Tuning a minibinder against a Pseudovibrio response regulatory domain

The target is a response regulatory domain-containing protein from Pseudovibrio, possibly just one domain of it: MIYVIEDDPSVRDAICCLFEELGLRTKTYIDGESFLEGVSPKQSDIVFVDLALPGMNGIDLIRRLSAVTYPPQIVAMTGLPRRDLDQIFPAGNKPCIVRKPLEEKSLLQFVPA

The starting design is a 64-residue minibinder: MTREEAREMIREQYERKLGSPNYVPYELLFRRLRREGFTAEELIELAREVGDEEFVRAIRRLMQ

This is the structural model for those sequences.
């Protein structure tokens, strides 16, 4: 399963459309709270997390998802400059990162062909 | 989705592109609107109404 946590409806819909056209099962969530209420992601799942979420911070969501015994693959989506990301995610605990504006090929590098 | 809703979506992303990285790039926008049933020709017309000539060119490239 691919999960996408993104509050912007245009960006969320565009990502969902891309993955579904490729035959990839995708579920979307507008915030971290709704995701965690509905989902315990498996190790085989991929979770795309926008860092700039309302409510629960995307960074805190990623830390929480990473803290379980068998975490899913986590991909952060962000418009932040690289310098800020290095301060947020020190070496050794950094998720995979896709920078905004999101390009199709950047998203596809993390999903099966 | 209505034609007017599609036009507004194109306009919104065009304006966001001027000030933010949080926009839907042309390839994804085209894919999304094609899924709604709009033809490439209809989307070119809408992009011109918005004044987004760059999207017009992107649509033509994506058709090839």
């Amino acid at each position: 399963m691919i999960y996408v946590i993104e509050d912007d409806p245009s960006v969320r819909d565009a990502i969902c459309c891309l993955f579904e056209e490729l035959g990839l099962r995708t579920k979307t969530y507008i915030d971290g709270e709704s995701f965690l209420e509905g989902v315990s992601p498996k190790q085989s799942d991929i979770v795309f997390v926008d860092l700039a979420l309302p409510g629960m911070n995307g960074i805190d969501l990623i830390r929480r998802l990473s803290a379980v015994t068998y975490p899913p693959q986590i991909v952060a989506m962000t418009g932040l400059p690289r310098r800020d990301l290095d301060q947020i995610f020190p070496a050794g605990n950094k998720p995979c990162i896709v920078r905004k504006p999101l390009e199709e090929k950047s998203l596809l590098q993390f999903v099966p062909a | 989705m209505t034609r007017e809703e599609a036009r507004e979506m194109i306009r919104e992303q065009y304006e966001r592109k001027l000030g933010s990285p949080n926009y839907v790039p042309y390839e994804l926008l085209f894919r999304r609107l094609r899924r709604e049933g709009f033809t490439a020709e209809e989307l070119i017309e809408l992009a011109r109404e918005v004044g987004d000539e760059e999207f017009v060119r992107a649509i033509r490239r994506l058709m090839q």

The site combines a helical stretch of the target, from S10 to E21, with the nearby D8 and the segment from K100 to E104. Hydrophobic residues such as A14, L18 and P101 lie among acidic ones such as D13, E21 and E104. The binder meets this surface with its first helix, a loop including P21 to P25, and its second helix.

All structures and effects described here come from computation, and none was measured in an experiment. Each round makes an edit to the parent, the best design so far, and is compared with it.

What happens with Y23G, in the binder's loop? Predicted binding is reduced. Y23 rests against the target's P101, a common pairing of an aromatic ring with a proline. With glycine, the complex cannot be modelled reliably. Losing the ring and loosening the loop may both contribute, and the starting design remains the parent.

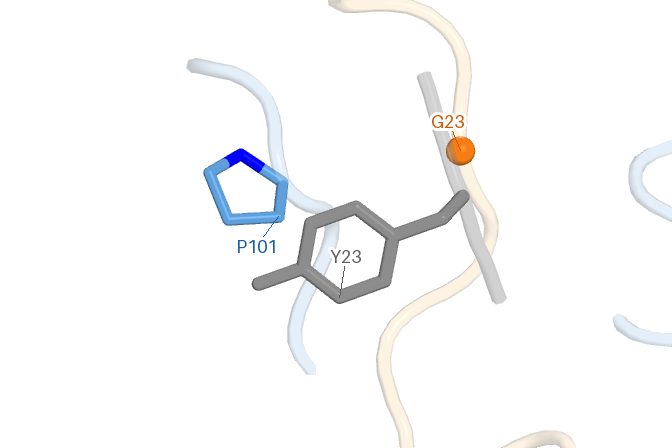
Y23G beside the target's P101, with the old side chain in gray, the new one in orange and target residues in blue. These views use one predicted model apiece and draw its polar contacts as dashes; a bond that most other predictions lack is treated as absent in the text.

How does M9F fare in the first helix? It improves predicted binding greatly, and this design becomes the parent. M9 has no lasting contact with the target, whereas F9 packs against the target's S10. The binder's P25 also gains contact with the target's E103. The rigid ring probably extends the interface and may help seat the rest of the binder.

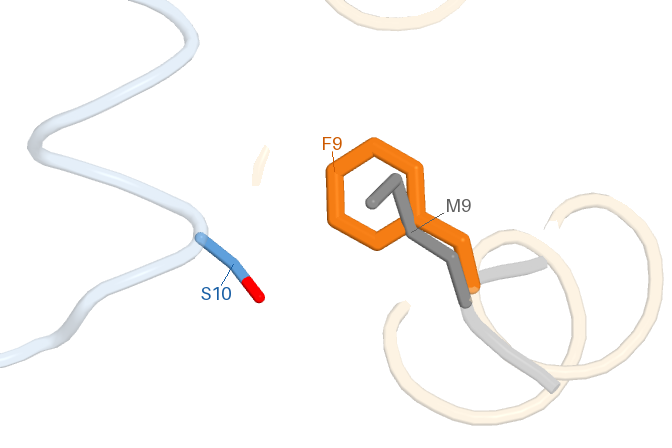
M9F with the target's S10.

What about Y23F, which removes only a hydroxyl from the loop? Predicted binding is reduced, so the tyrosine stays. F23 lies against the target's P101 just as Y23 does, so the contacts do not explain the difference. The hydroxyl seems to contribute something, perhaps to the loop's shape or its exposure to water.

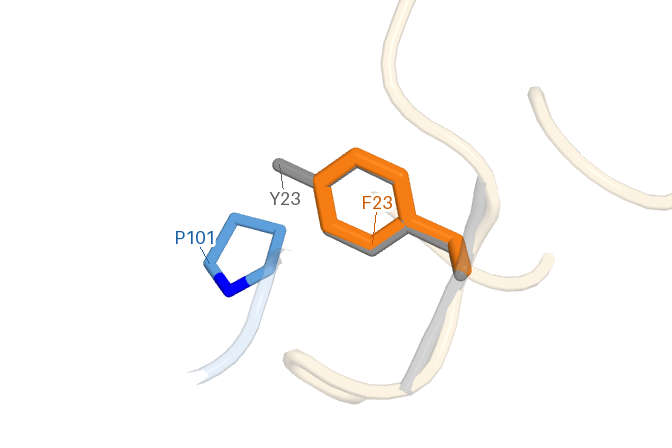
Y23F next to P101 of the target.

What does E27Y do in the second helix? The result is a large reduction in predicted binding. The parent's E27 touches the target's E104 and sits close to the negative charges of both E103 and E104. Y27 removes that like-charge pairing, keeps the packing and adds a hydrogen bond to E104. These contacts look favorable and do not account for the loss; the edit is dropped.

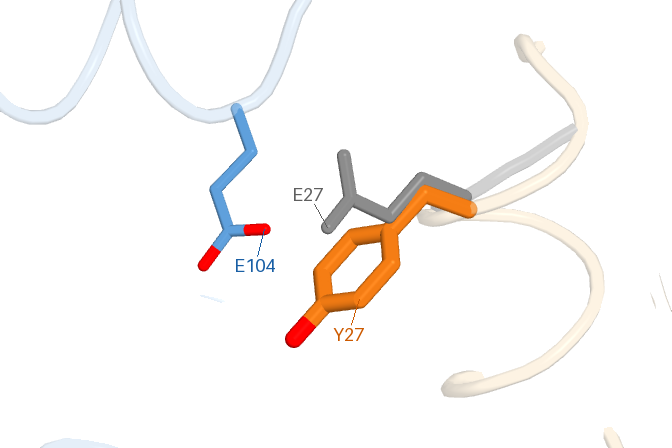
E27Y and the target's E104.

And R31Q, one turn further along? Predicted binding is sharply reduced here too. R31 packs against the target's L18 and E21 and forms salt bridges with E21 and E104, while Q31 is left with a hydrogen bond to E104. A shorter, neutral side chain apparently cannot replace arginine's reach and charge between these acids.

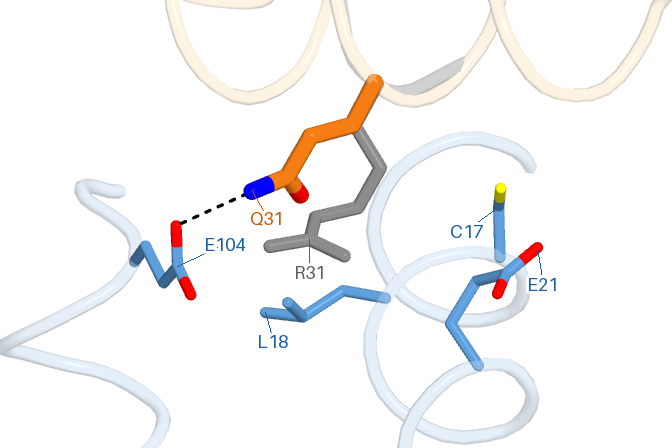
R31Q among the target's C17, L18, E21 and E104.

Back in the first helix, what comes of R16F? It reduces predicted binding by a wide margin. R16 forms a salt bridge with the target's D8, which phenylalanine cannot do. The variant has no dependable placement on the target, suggesting that this charge pair helps anchor the first helix.

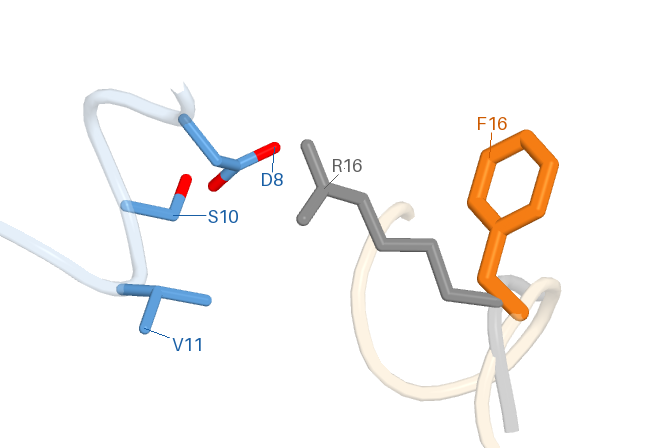
R16F, with the variant laid onto the parent's pose, near the target's D8, S10 and V11.

How does the second helix respond to R35L? Predicted binding is reduced, and R35 is retained. The arginine lies against the target's C17 and pairs with E20. Leucine gives up those contacts and touches E21 instead, probably a poor trade because it offers an acidic surface no complementary charge.

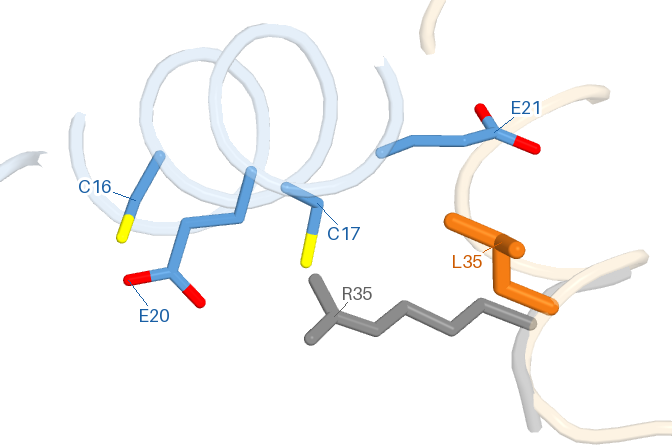
R35L with the target's C16, C17, E20 and E21.

What follows from Y23L in the loop? Predicted binding is heavily reduced. Y23's contact with the target's P101 gives way to a complex too uncertain to interpret. With glycine and phenylalanine also falling short, the position seems to want the whole tyrosine, both flat ring and hydroxyl, rather than hydrophobic bulk alone.

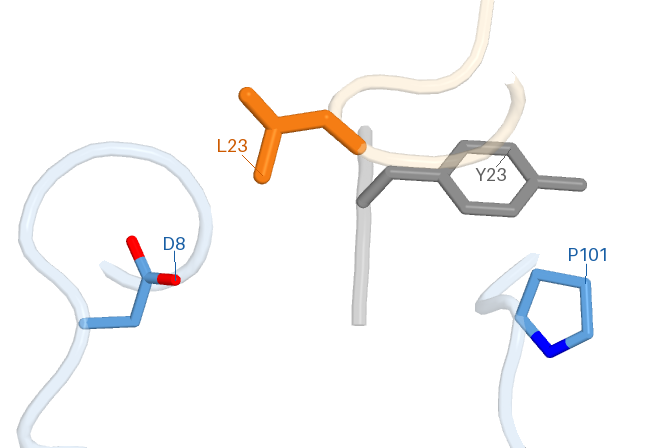
Y23L near the target's D8 and P101.

What is the effect of F9R in the first helix? A steep reduction in predicted binding follows, and F9 stays. Phenylalanine packs against the target's S10, but the arginine variant yields no trustworthy pose. Although the target's D13 is nearby, this position seems better served by a ring than by a flexible chain, whether charged like arginine or neutral like the original methionine.

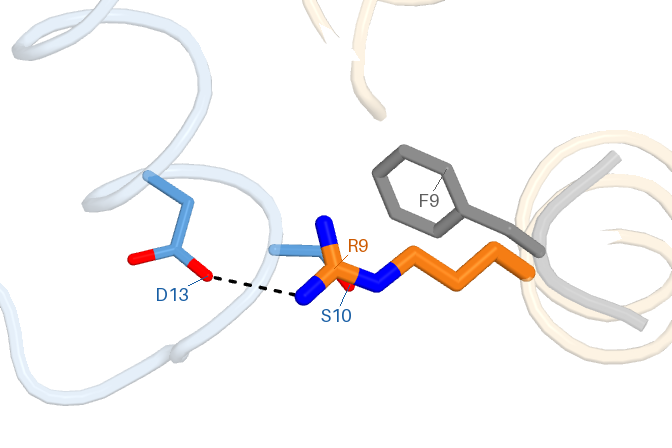
F9R beside S10 and D13 of the target.

Where does L28I, in the second helix, leave the design? Its predicted binding is much reduced. L28 packs against the target's L18 and E104, and with isoleucine the binder's position becomes uncertain. Isoleucine is the same size but branches closer to the backbone, so this spot probably depends on shape as well as hydrophobicity.

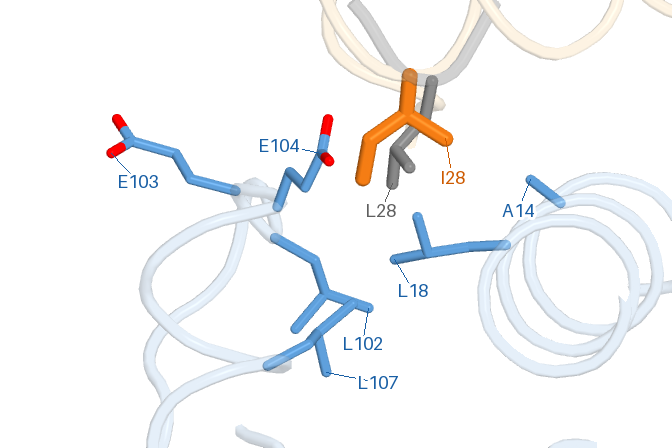
L28I amid the target's A14, L18, L102, E104 and L107.

What does E27H bring to the same helix? It reduces predicted binding. Histidine removes the negative charge near the target's E103 and E104, but only grazes E104, against which glutamate packs. Both replacements tried here relieve the apparent repulsion and still lose, so E27 may have another role, perhaps stabilizing the binder's own arginine-rich helix.

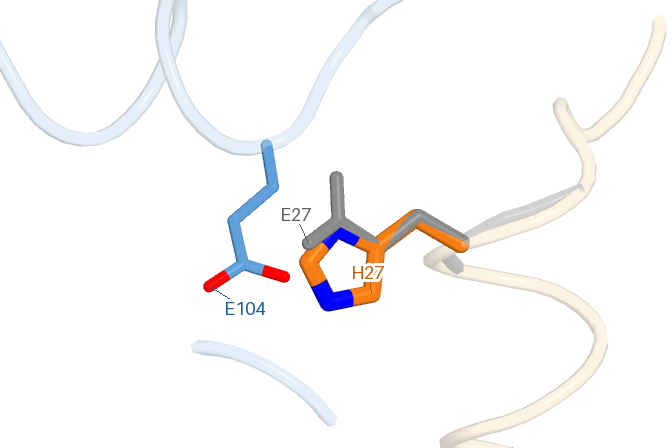
E27H alongside the target's E104.

How does R31H turn out? Predicted binding is reduced, though less severely than with glutamine. H31 likewise makes a hydrogen bond to the target's E104, while losing arginine's salt bridges and its packing on L18 and E21. Both results point to a need for a long, positively charged side chain.

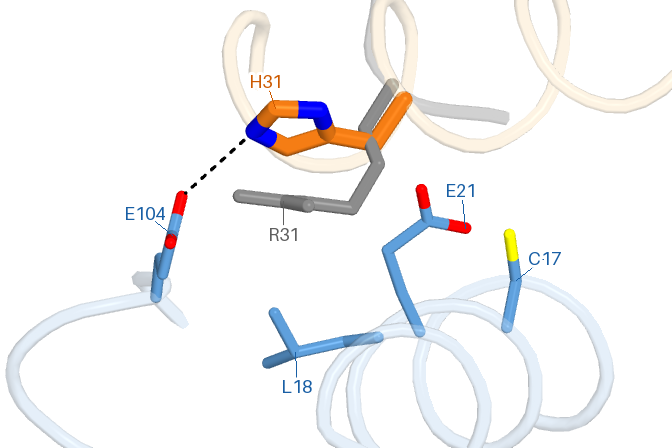
R31H facing the target's C17, L18, E21 and E104.

What happens when the loop takes P21F? The edit reduces predicted binding. In the parent, P21 touches the target's G79 and K100; F21 keeps K100 but trades G79 for P101. Proline may fit this corner better, or its constrained backbone may hold the loop in a useful shape.

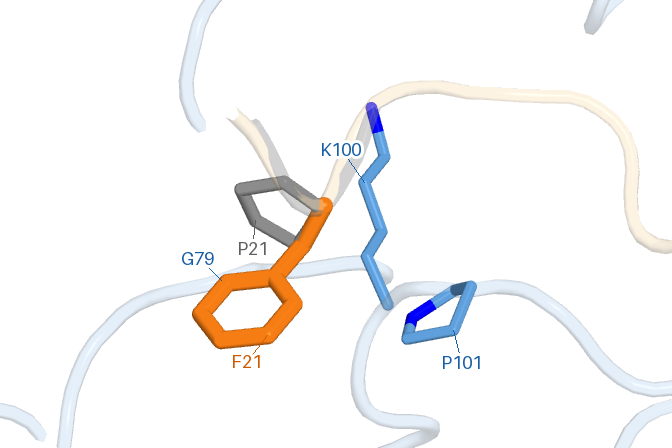
P21F with the target's G79, K100 and P101.

What about E12N in the first helix? Predicted binding is reduced, and the parent stands. E12 accepts a hydrogen bond from the target's S10 in this parent, whereas N12 makes no persistent contact. Asparagine is probably too short to reach, and it is also less suited to a helix.

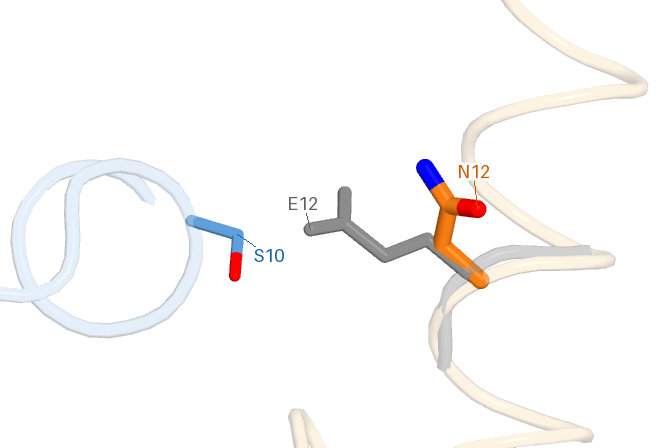
E12N and the target's S10.

What does R32V do in the second helix? Predicted binding is greatly improved, making this design the new parent. R32 packs against the target's D13 and C17 and forms a salt bridge with D13. V32 instead sits against A14 and C17, and the binder's L28 gains contact with A14. The binder's R35 switches its salt bridge from the target's E20 to D13, while the binder's Q13 loses its hydrogen bond to S10. A compact hydrophobic residue probably lets the helix settle more snugly, with R35 taking over the charge pairing.

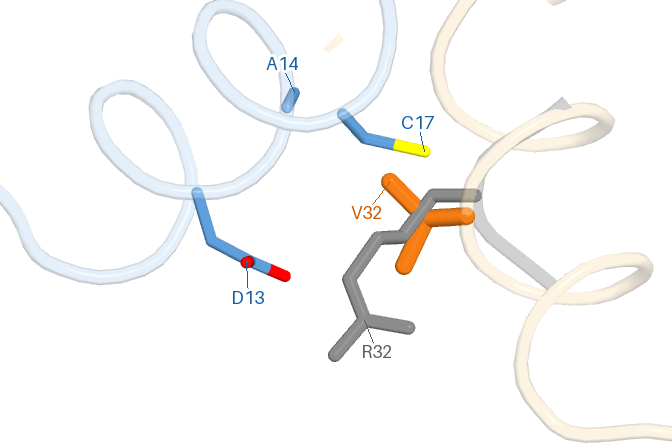
R32V against the target's D13, A14 and C17.

What comes of G19T, at the end of the first helix? Predicted binding is essentially unchanged, and the edit is not carried forward. Neither glycine nor threonine makes lasting contact with the target, consistent with a position outside the interface.

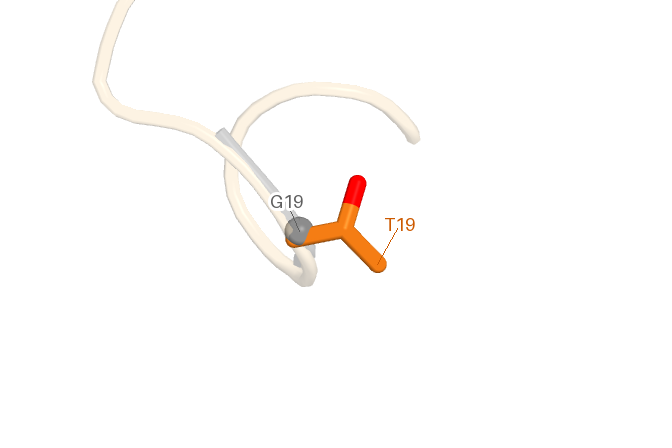
G19T, with no target residue close enough to be drawn.

Which design is best overall? It is M9F/R32V, with a confidently modelled interface and predicted binding greatly improved over the start: MTREEAREFIREQYERKLGSPNYVPYELLFRVLRREGFTAEELIELAREVGDEEFVRAIRRLMQ

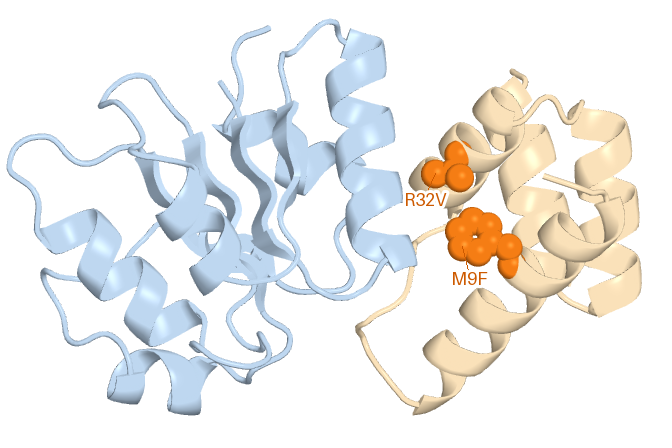
The final complex, with the target in pale blue, the binder in pale orange and the side chains that differ from the start as orange spheres.

So what does this target want from a binder? The predictions favor close-fitting hydrophobic contacts bordered by arginines. On the binder, that means F9 against the target's S10, leucine at 28 against A14 and L18, and compact V32 against A14 and C17. Around them, R16 pairs with the target's D8, R31 with E21 and E104, and R35 with D13. In the loop, proline at 21 and tyrosine at 23 are preferred against the target's K100 and P101. The binder's N22, V24 and P25 also make contact but were not varied.

The predictions argue against replacing R16, R31 or R35 with the neutral residues tried, shortening E12 to asparagine, or assuming that near matches such as Y23F and L28I are harmless. They also caution against judging by charge alone: arginine is disfavored at 9 and 32 despite the target's nearby D13, while E27 outperforms both its replacements despite its acidic neighbors.